Scientist: The target is a HigA family addiction module antitoxin from Pseudomonadota.

Target sequence: MTSLQVPVHPGEILKHEFLDELGLSAGRLARHIHVPRTRIERLVKEETSMTVDTATRLSKAFGTSVEFWINL

Starting nanobody, numbered sequentially like the target: QVKLQESGGGLVQPGESLTLSCAVSVREVREEVAGWYRQAPGKQREMVASIAMSTLKSYLDSVKGRFTVSRDNTKNTVKLQMNSLKPEDTAIYYCNARIFSGAFIDHYWGQGTQVTVSS

Backbone model:
Amino acid sequence: MTSLQVPVHPGEILKHEFLDELGLSAGRLARHIHVPRTRIERLVKEETSMTVDTATRLSKAFGTSVEFWINL
Amino acid sequence: QVKLQESGGGLVQPGESLTLSCAVSVREVREEVAGWYRQAPGKQREMVASIAMSTLKSYLDSVKGRFTVSRDNTKNTVKLQMNSLKPEDTAIYYCNARIFSGAFIDHYWGQGTQVTVSS
């Protein structure tokens, strides 16, 4: 069996490529997209899945497509 | 190809202001996330300010209240207003843009513009 690539949790991408890289806190992002801070925190900790609602809000905040988040 | 060109650097005295501009060469691609970074001699490059879409902004703590990042989508430029400049702001300033395409993130850098604040 060749190794399968482990799926990357979208929270990992959000944390590393967006929050850390752009100097944004989970709280600042949550306030900007009008969600509770805990939603972003749990997503970054990989305790919850990416939802269509959250992906839609992130796409508007960062200029990505919704599919960018959903297809991770 | 996306190209970034910084301008607006120069030599100023403490307390003065400069405005940096980053022109994005448009090839039917719009950068959605941009930022300003700086590097002084002997130091690591650090993020100074970032802007997503035009409204989500973030700043290095030591420049908060003095620097303002903004985007002019009509001219496809990103600007950094630097007020109350201090000698410790002396550095080469680089703009950076991120372009999202599918699941892909492309990073683009300018050549840099020198800002010198005399001591």
């Amino acid at each position: 069996m060749t190794s399968l690539q482990v799926p990357v949790h979208p929270g990992e991408i959000l944390k590393h490529e967006f929050l850390d890289e752009l100097g944004l806190s989970a709280g600042r992002l949550a306030r900007h997209i009008h969600v509770p801070r805990t939603r972003i925190e749990r997503l970054v900790k990989e305790e919850t899945s990416m939802t269509v609602d959250t992906a839609t809000r992130l796409s508007k905040a960062f200029g990505t497509s919704v599919e960018f988040w959903i297809n991770l | 190809q996306v190209k970034l060109q910084e301008s607006g650097g120069g030599l100023v005295q403490p307390g003065e202001s400069l405005t940096l501009s980053c022109a994005v060469s448009v090839r039917e691609v719009r950068e959605e996330v941009a930022g300003w970074y700086r590097q002084a001699p002997g130091k690591q490059r650090e993020m100074v300010a970032s802007i997503a879409m035009s409204t989500l902004k973030s700043y290095l703590d030591s420049v908060k209240g003095r620097f303002t990042v903004s985007r002019d989508n009509t001219k496809n430029t990103v600007k950094l207003q630097m007020n109350s400049l201090k000698p410790e702001d002396t550095a080469i300033y680089y703009c950076n843009a991120r372009i999202f395409s599918g699941a892909f993130i492309d990073h683009y850098w300018g050549q840099g513009t020198q800002v010198t604040v005399s001591s």

Every structure and effect on binding here is computed by a structure prediction model, not measured.

The first trial is M53Y, in CDR2. How does it fare?

Colleague: It is a poorer predicted binder. The binder's Met53 packs against the target's Phe62 and Gly63, whereas with tyrosine the model cannot place the complex confidently. A rigid ring may fit less easily there than flexible methionine.

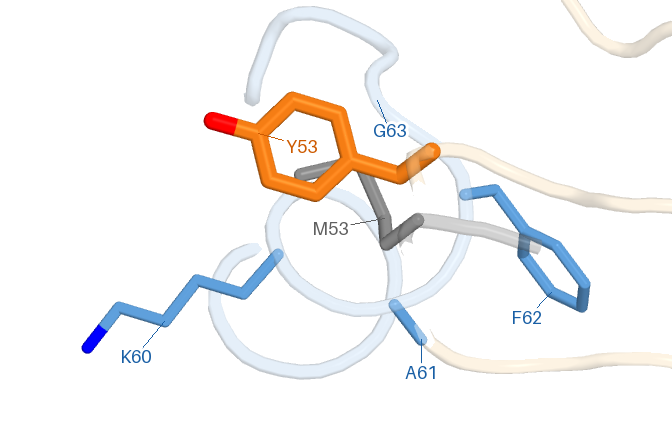
M53Y beside target Lys60, Ala61, Phe62 and Gly63, with the old side chain gray, the new one orange and target residues blue. Throughout, dashed lines are the polar contacts of just the one model drawn; the discussion ignores those that don't recur across predictions.

Scientist: What if M53Y is paired with E32G in CDR1?

Colleague: The pair is less likely to bind than the starting design, by the model. Glycine removes the binder's Glu32 side chain, which lies against target Gly63, and the pose is again uncertain. Tyrosine already does poorly alone, so glycine's own effect is unclear.

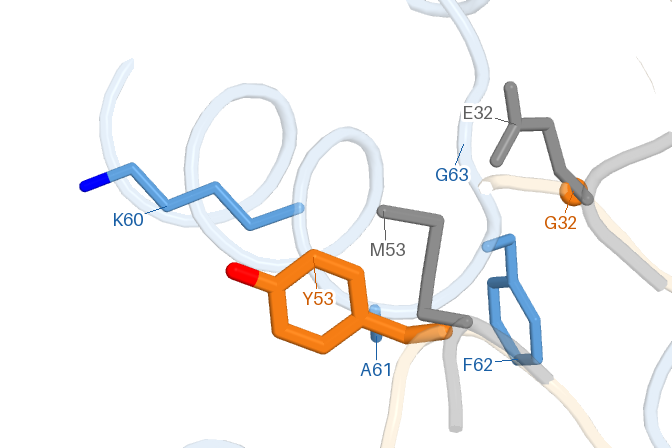
M53Y and E32G with target Lys60, Ala61, Phe62 and Gly63.

Scientist: And L56H with S58G, both in CDR2?

Colleague: That variant is predicted to bind much more weakly. The binder's Leu56 rests on target Leu24, His32 and Phe62, while its Ser58 hydrogen-bonds to the backbone of target Leu22 and Gly23 and touches Leu24. No reliable pose remains. Histidine is more polar than leucine and glycine has no hydroxyl, so either could be responsible.

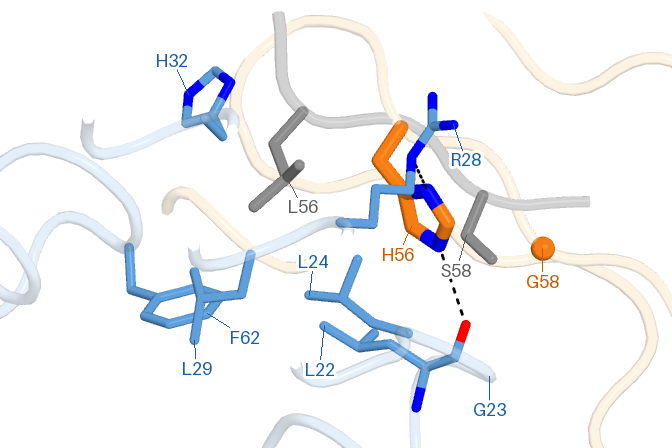
L56H and S58G among target Leu22, Gly23, Leu24, Arg28, Leu29, His32 and Phe62.

Scientist: What about S54D in CDR2 with H107R in CDR3?

Colleague: Together they are predicted to be beneficial, and this becomes the best design so far. The binder's His107 only grazes target Glu17, but arginine forms salt bridges with Glu17 and Glu21. Binder position 54 has no consistent contact as either serine or aspartate. A long, positive side chain reaching the acidic helix is the likelier explanation, though the mutations are not separated.

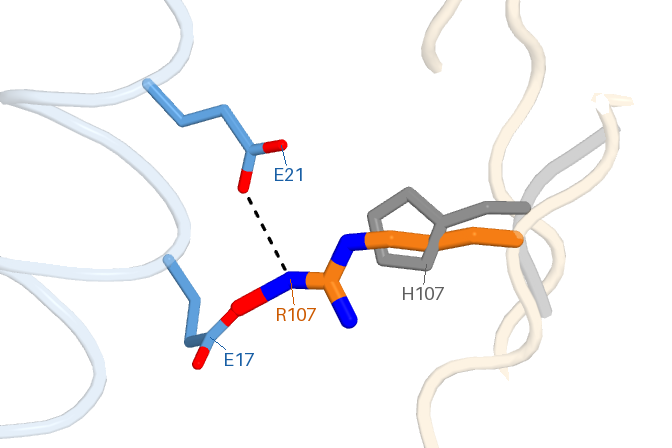
H107R with target Glu17 and Glu21.

Scientist: With both carried forward, what does L56W do in CDR2?

Colleague: It makes a far poorer predicted binder. Leucine's packing on target Leu24, His32 and Phe62 gives way to a complex the model cannot settle. Tryptophan is also hydrophobic, so its size or shape is probably the trouble.

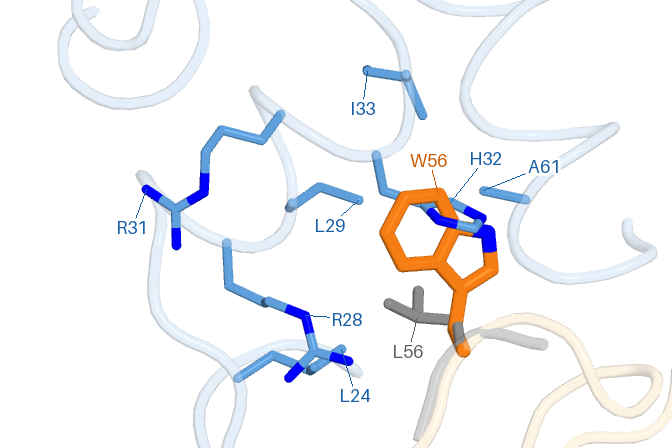
L56W laid onto the earlier design's pose, near target Leu24, Arg28, Leu29, Arg31, His32 and Ile33.

Scientist: How about A52L in CDR2 with R98Q in CDR3?

Colleague: By the model, this pair is much less likely to bind. The binder's Ala52 sits against target Phe62, and its Arg98 makes a salt bridge with target Glu21. The variant has no dependable pose. Leucine may crowd alanine's site and glutamine lacks the charge, but their shares are unknown.

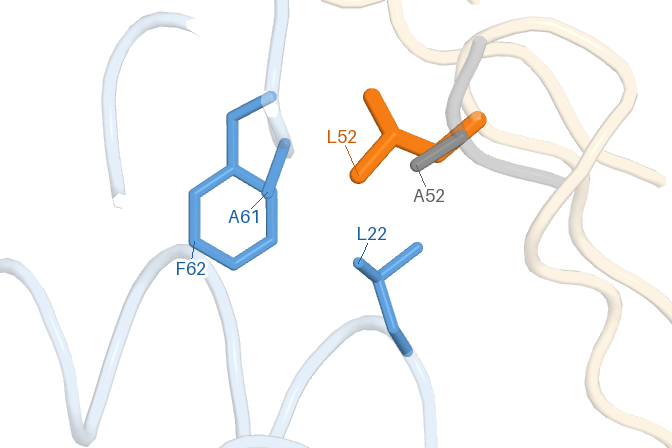
A52L beside target Leu22, Ala61 and Phe62.

Scientist: And R98V alone?

Colleague: It is predicted to be deleterious. Short, uncharged valine loses the salt bridge to target Glu21 and makes no lasting contact. The binder's Arg107 gains a hydrogen bond to the backbone of target Glu17 and packing on Glu21, apparently without making up the loss.

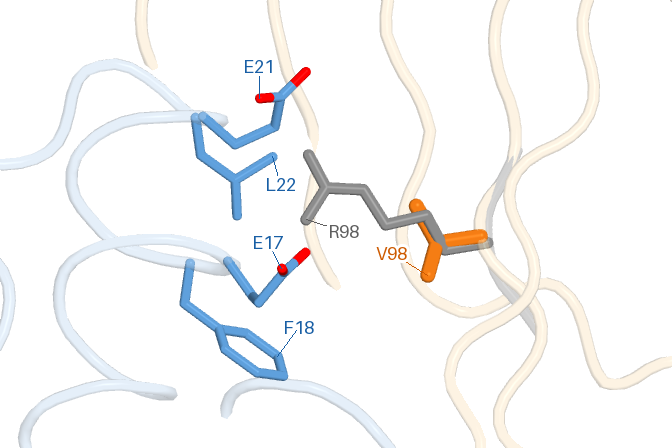
R98V with target Glu17, Phe18, Glu21 and Leu22.

Scientist: What happens with G102D, in CDR3?

Colleague: It is predicted to be neutral and is not kept. Glycine brushes target Phe68, and aspartate only skims Ser65, Glu67 and Phe68. Nearby, the binder's Ala103 and Ile105 gain backbone hydrogen bonds to target Leu4 and Thr2, respectively, and its Phe104 meets target Ser3. Ile105 also loses target Phe18, so gains and losses may cancel.

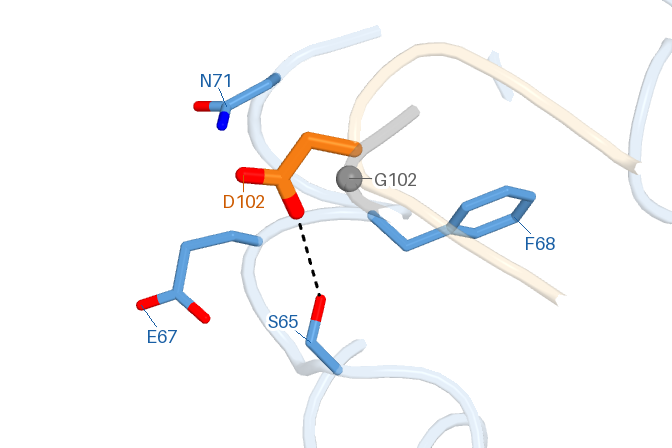
G102D near target Ser65, Glu67, Phe68 and Asn71.

Scientist: And F104Y, in the same loop?

Colleague: Predicted binding is about the same, so phenylalanine stays. Either ring makes only glancing contact with target Phe68, and the added hydroxyl finds no target partner.

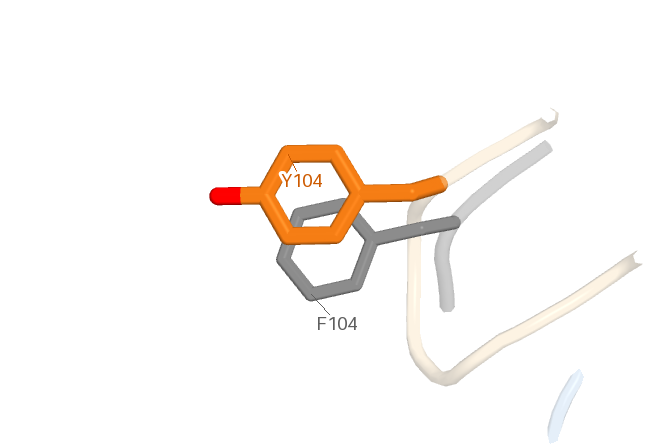
F104Y, with no target residue close enough to be drawn.

Scientist: What does R107K do in CDR3?

Colleague: It is predicted to bind more tightly and becomes the best design so far. Lysine keeps the salt bridge to target Glu17 but gives up the one to Glu21, which the binder's Arg98 still engages. Meanwhile, Met47 in the binder's framework gains packing on target Leu22 and Gly23. The slimmer side chain may let the nanobody seat better, since extra salt bridges need not mean a better fit.

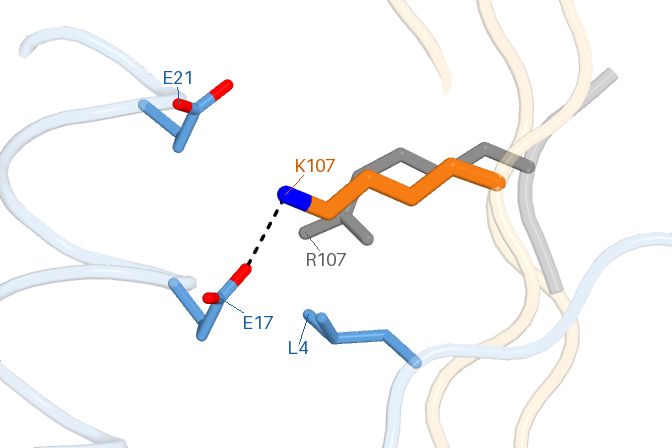
R107K with target Leu4, Glu17 and Glu21.

Scientist: Building on that lysine, how do A52I in CDR2 and D106R in CDR3 fare?

Colleague: They give a poorer predicted binder. Isoleucine adds target Leu22 to alanine's contact with Phe62, but the binder's Val33 and Met53 both lose Phe62, and Met53 also loses target Gly63. Binder position 106 goes from grazing target Met1 to no stable contact. Isoleucine may displace its neighbours, even though binder Ser58 gains a hydrogen bond to target Arg28.

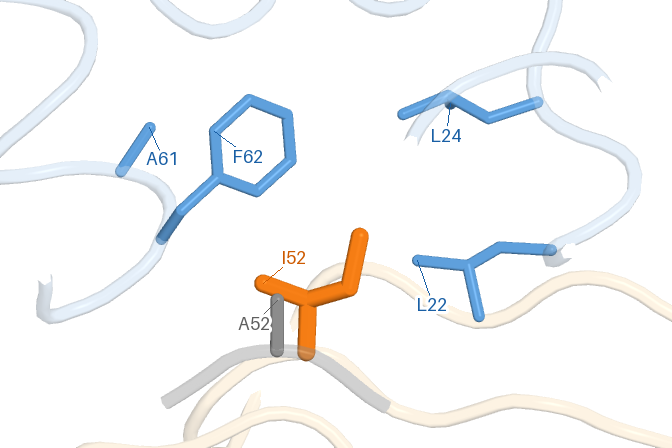
A52I near target Leu22, Leu24, Ala61 and Phe62.

Scientist: What if A52I comes with K107R?

Colleague: That combination is predicted to be strongly deleterious. Isoleucine again touches target Leu22 and Phe62, while the binder's Val33 loses Phe62 and its Met47 loses target Gly23. The binder's Tyr37 trades a hydrogen bond with target Glu21's backbone for one with its side chain. Arginine bridges only to target Glu17, as lysine does, but it undoes an earlier predicted gain, so both mutations may contribute.

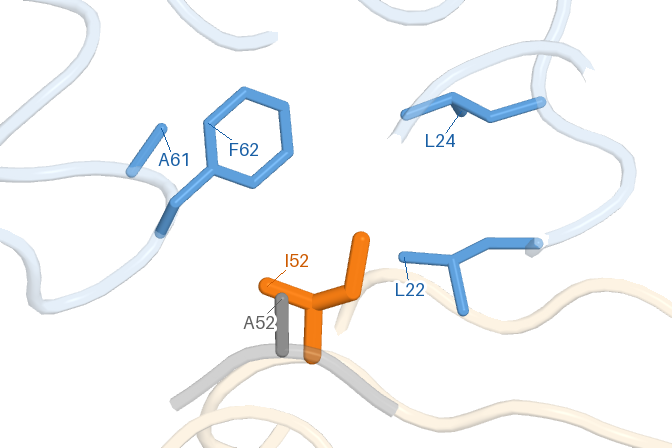
A52I with target Leu22, Leu24, Ala61 and Phe62.

Scientist: How about V33I in CDR1 with F100T in CDR3?

Colleague: The model makes this pair less likely to bind. The binder's Phe100 lies against target Phe18, Thr64 and Phe68, and threonine no longer reaches Phe18. Isoleucine picks up Phe18 while keeping valine's contacts with target Leu22 and Phe62, but binder Met47 loses Leu22. The extra carbon may be a poor substitute for the lost ring, though neither mutation is isolated.

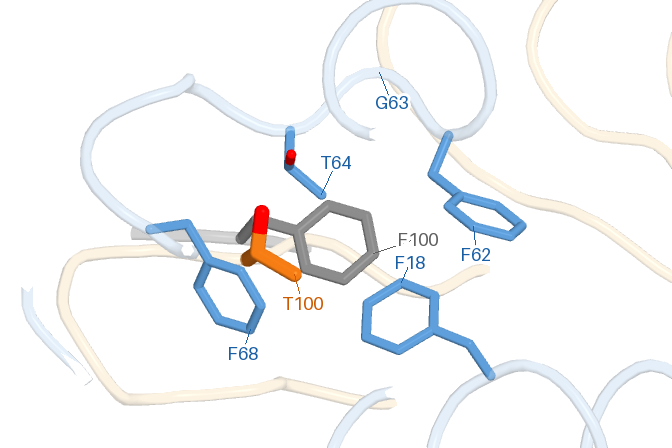
F100T among target Phe18, Phe62, Gly63, Thr64 and Phe68.

Scientist: What does M53Y do in the best design so far?

Colleague: Here it is predicted to bind far more weakly. Tyrosine keeps methionine's contacts with target Phe62 and Gly63. It and the binder's Asp54 gain backbone hydrogen bonds to target Ala61, and Asp54 also bonds to target His32. However, binder Leu56 loses Phe62, binder Met47 loses Gly23 and binder Ile105 loses target Phe18. The ring seems to shift the interface, at a cost in packing that the new bonds do not repay.

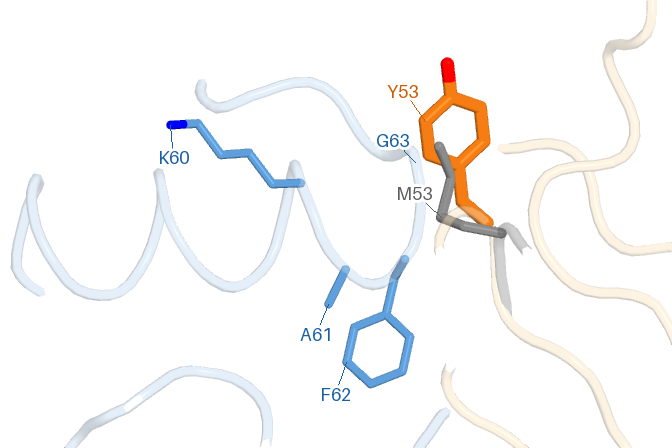
M53Y next to target Lys60, Ala61, Phe62 and Gly63.

Scientist: And R30T in CDR1 together with A52I?

Colleague: The result is a poorer predicted binder. Binder position 30 has no persistent contact before or after. Isoleucine again adds target Leu22, while binder Val33 loses target Phe62, Met53 loses target Gly63 and Met47 loses target Gly23. Val33 loses Phe62 in every variant with Ile52, which suggests crowding, although A52I is never tried alone.

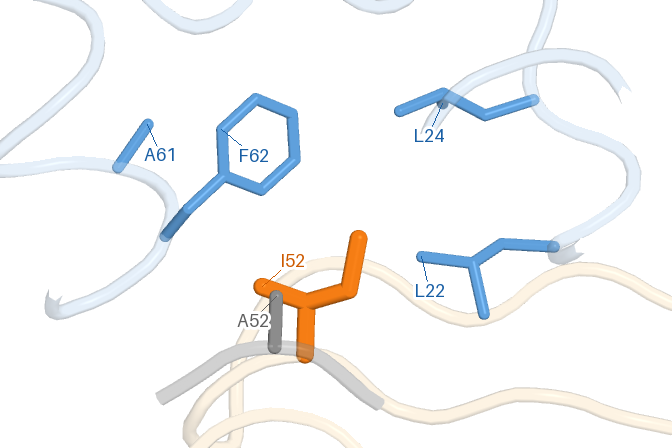
A52I beside target Leu22, Leu24, Ala61 and Phe62.

Scientist: What about R98L in CDR3?

Colleague: Binding is predicted to be weaker. The binder's Arg98 packs on target Glu21, forms a salt bridge with it and hydrogen-bonds to the backbone of Glu17. Leucine merely brushes Glu17. Binder Lys107 picks up a salt bridge to Glu21, but Met47 loses target Leu22 and Gly23, and Phe100 trades target Phe68 for Gly63. As with valine, a nonpolar side chain seems ill suited to this acidic patch.

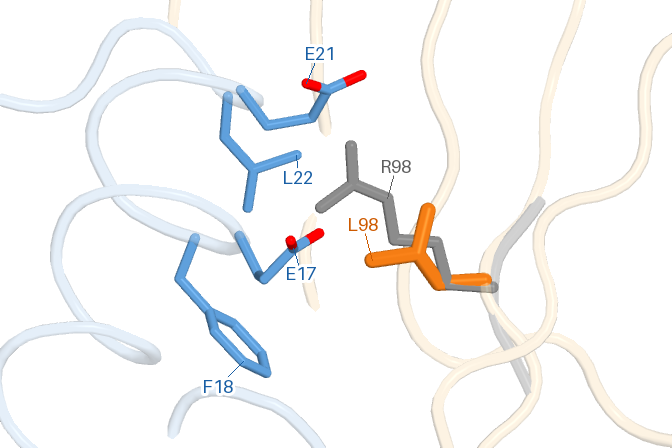
R98L with target Glu17, Phe18, Glu21 and Leu22.

Scientist: And R30T combined with F100T?

Colleague: This variant is much less likely to bind, by the model. The binder's Thr100 keeps only target Phe68, giving up Phe18 and Thr64, while Thr30, like arginine, has no regular contact. Binder Met47 loses target Leu22 and Gly23, although Lys107 gains a salt bridge to target Glu21. Losing the aromatic ring is the likelier cause, but R30T may contribute.

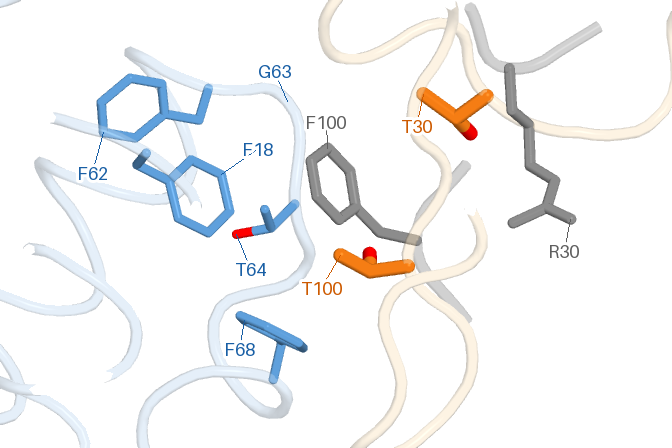
F100T and R30T, with target Phe18, Phe62, Gly63, Thr64 and Phe68.

Scientist: Which design comes out best overall?

Colleague: The one carrying S54D and H107K relative to the start. It is a far better predicted binder than the starting nanobody, and its modelled interface is moderately confident.

Final sequence: QVKLQESGGGLVQPGESLTLSCAVSVREVREEVAGWYRQAPGKQREMVASIAMDTLKSYLDSVKGRFTVSRDNTKNTVKLQMNSLKPEDTAIYYCNARIFSGAFIDKYWGQGTQVTVSS

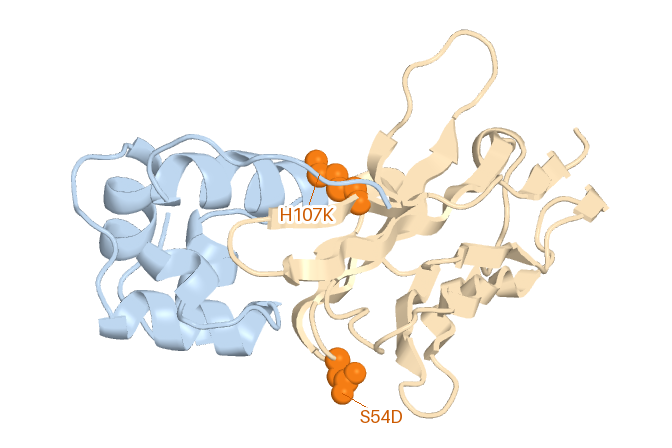
The whole final complex, with the target pale blue, the binder pale orange and the side chains that differ from the start as orange spheres.

Scientist: So what does this target want from a binder?

Colleague: The predictions favor positive charge facing the target's Glu17 and Glu21, with arginine at binder position 98 and lysine, ahead of arginine, at 107. They also favor closely fitted nonpolar side chains: binder Val33, Met47, Ala52, Met53 and Leu56 across the target's Leu22, Leu24 and Phe62, and binder Phe100 and Ile105 against its Phe18 and Phe68. Binder Tyr37, Ser50 and Ser58 supply hydrogen bonds to the target backbone from Glu21 to Gly23.

The predictions argue against tyrosine at binder position 53, tryptophan at 56 and uncharged residues at 98. Enlarging Ala52, shrinking Phe100 and replacing Ser58 also look unfavorable, though these appear only alongside other mutations. Binder positions 102 and 104 tolerate the changes tried, without predicted gain. Above all, avoid adding a contact at the expense of the packing around it.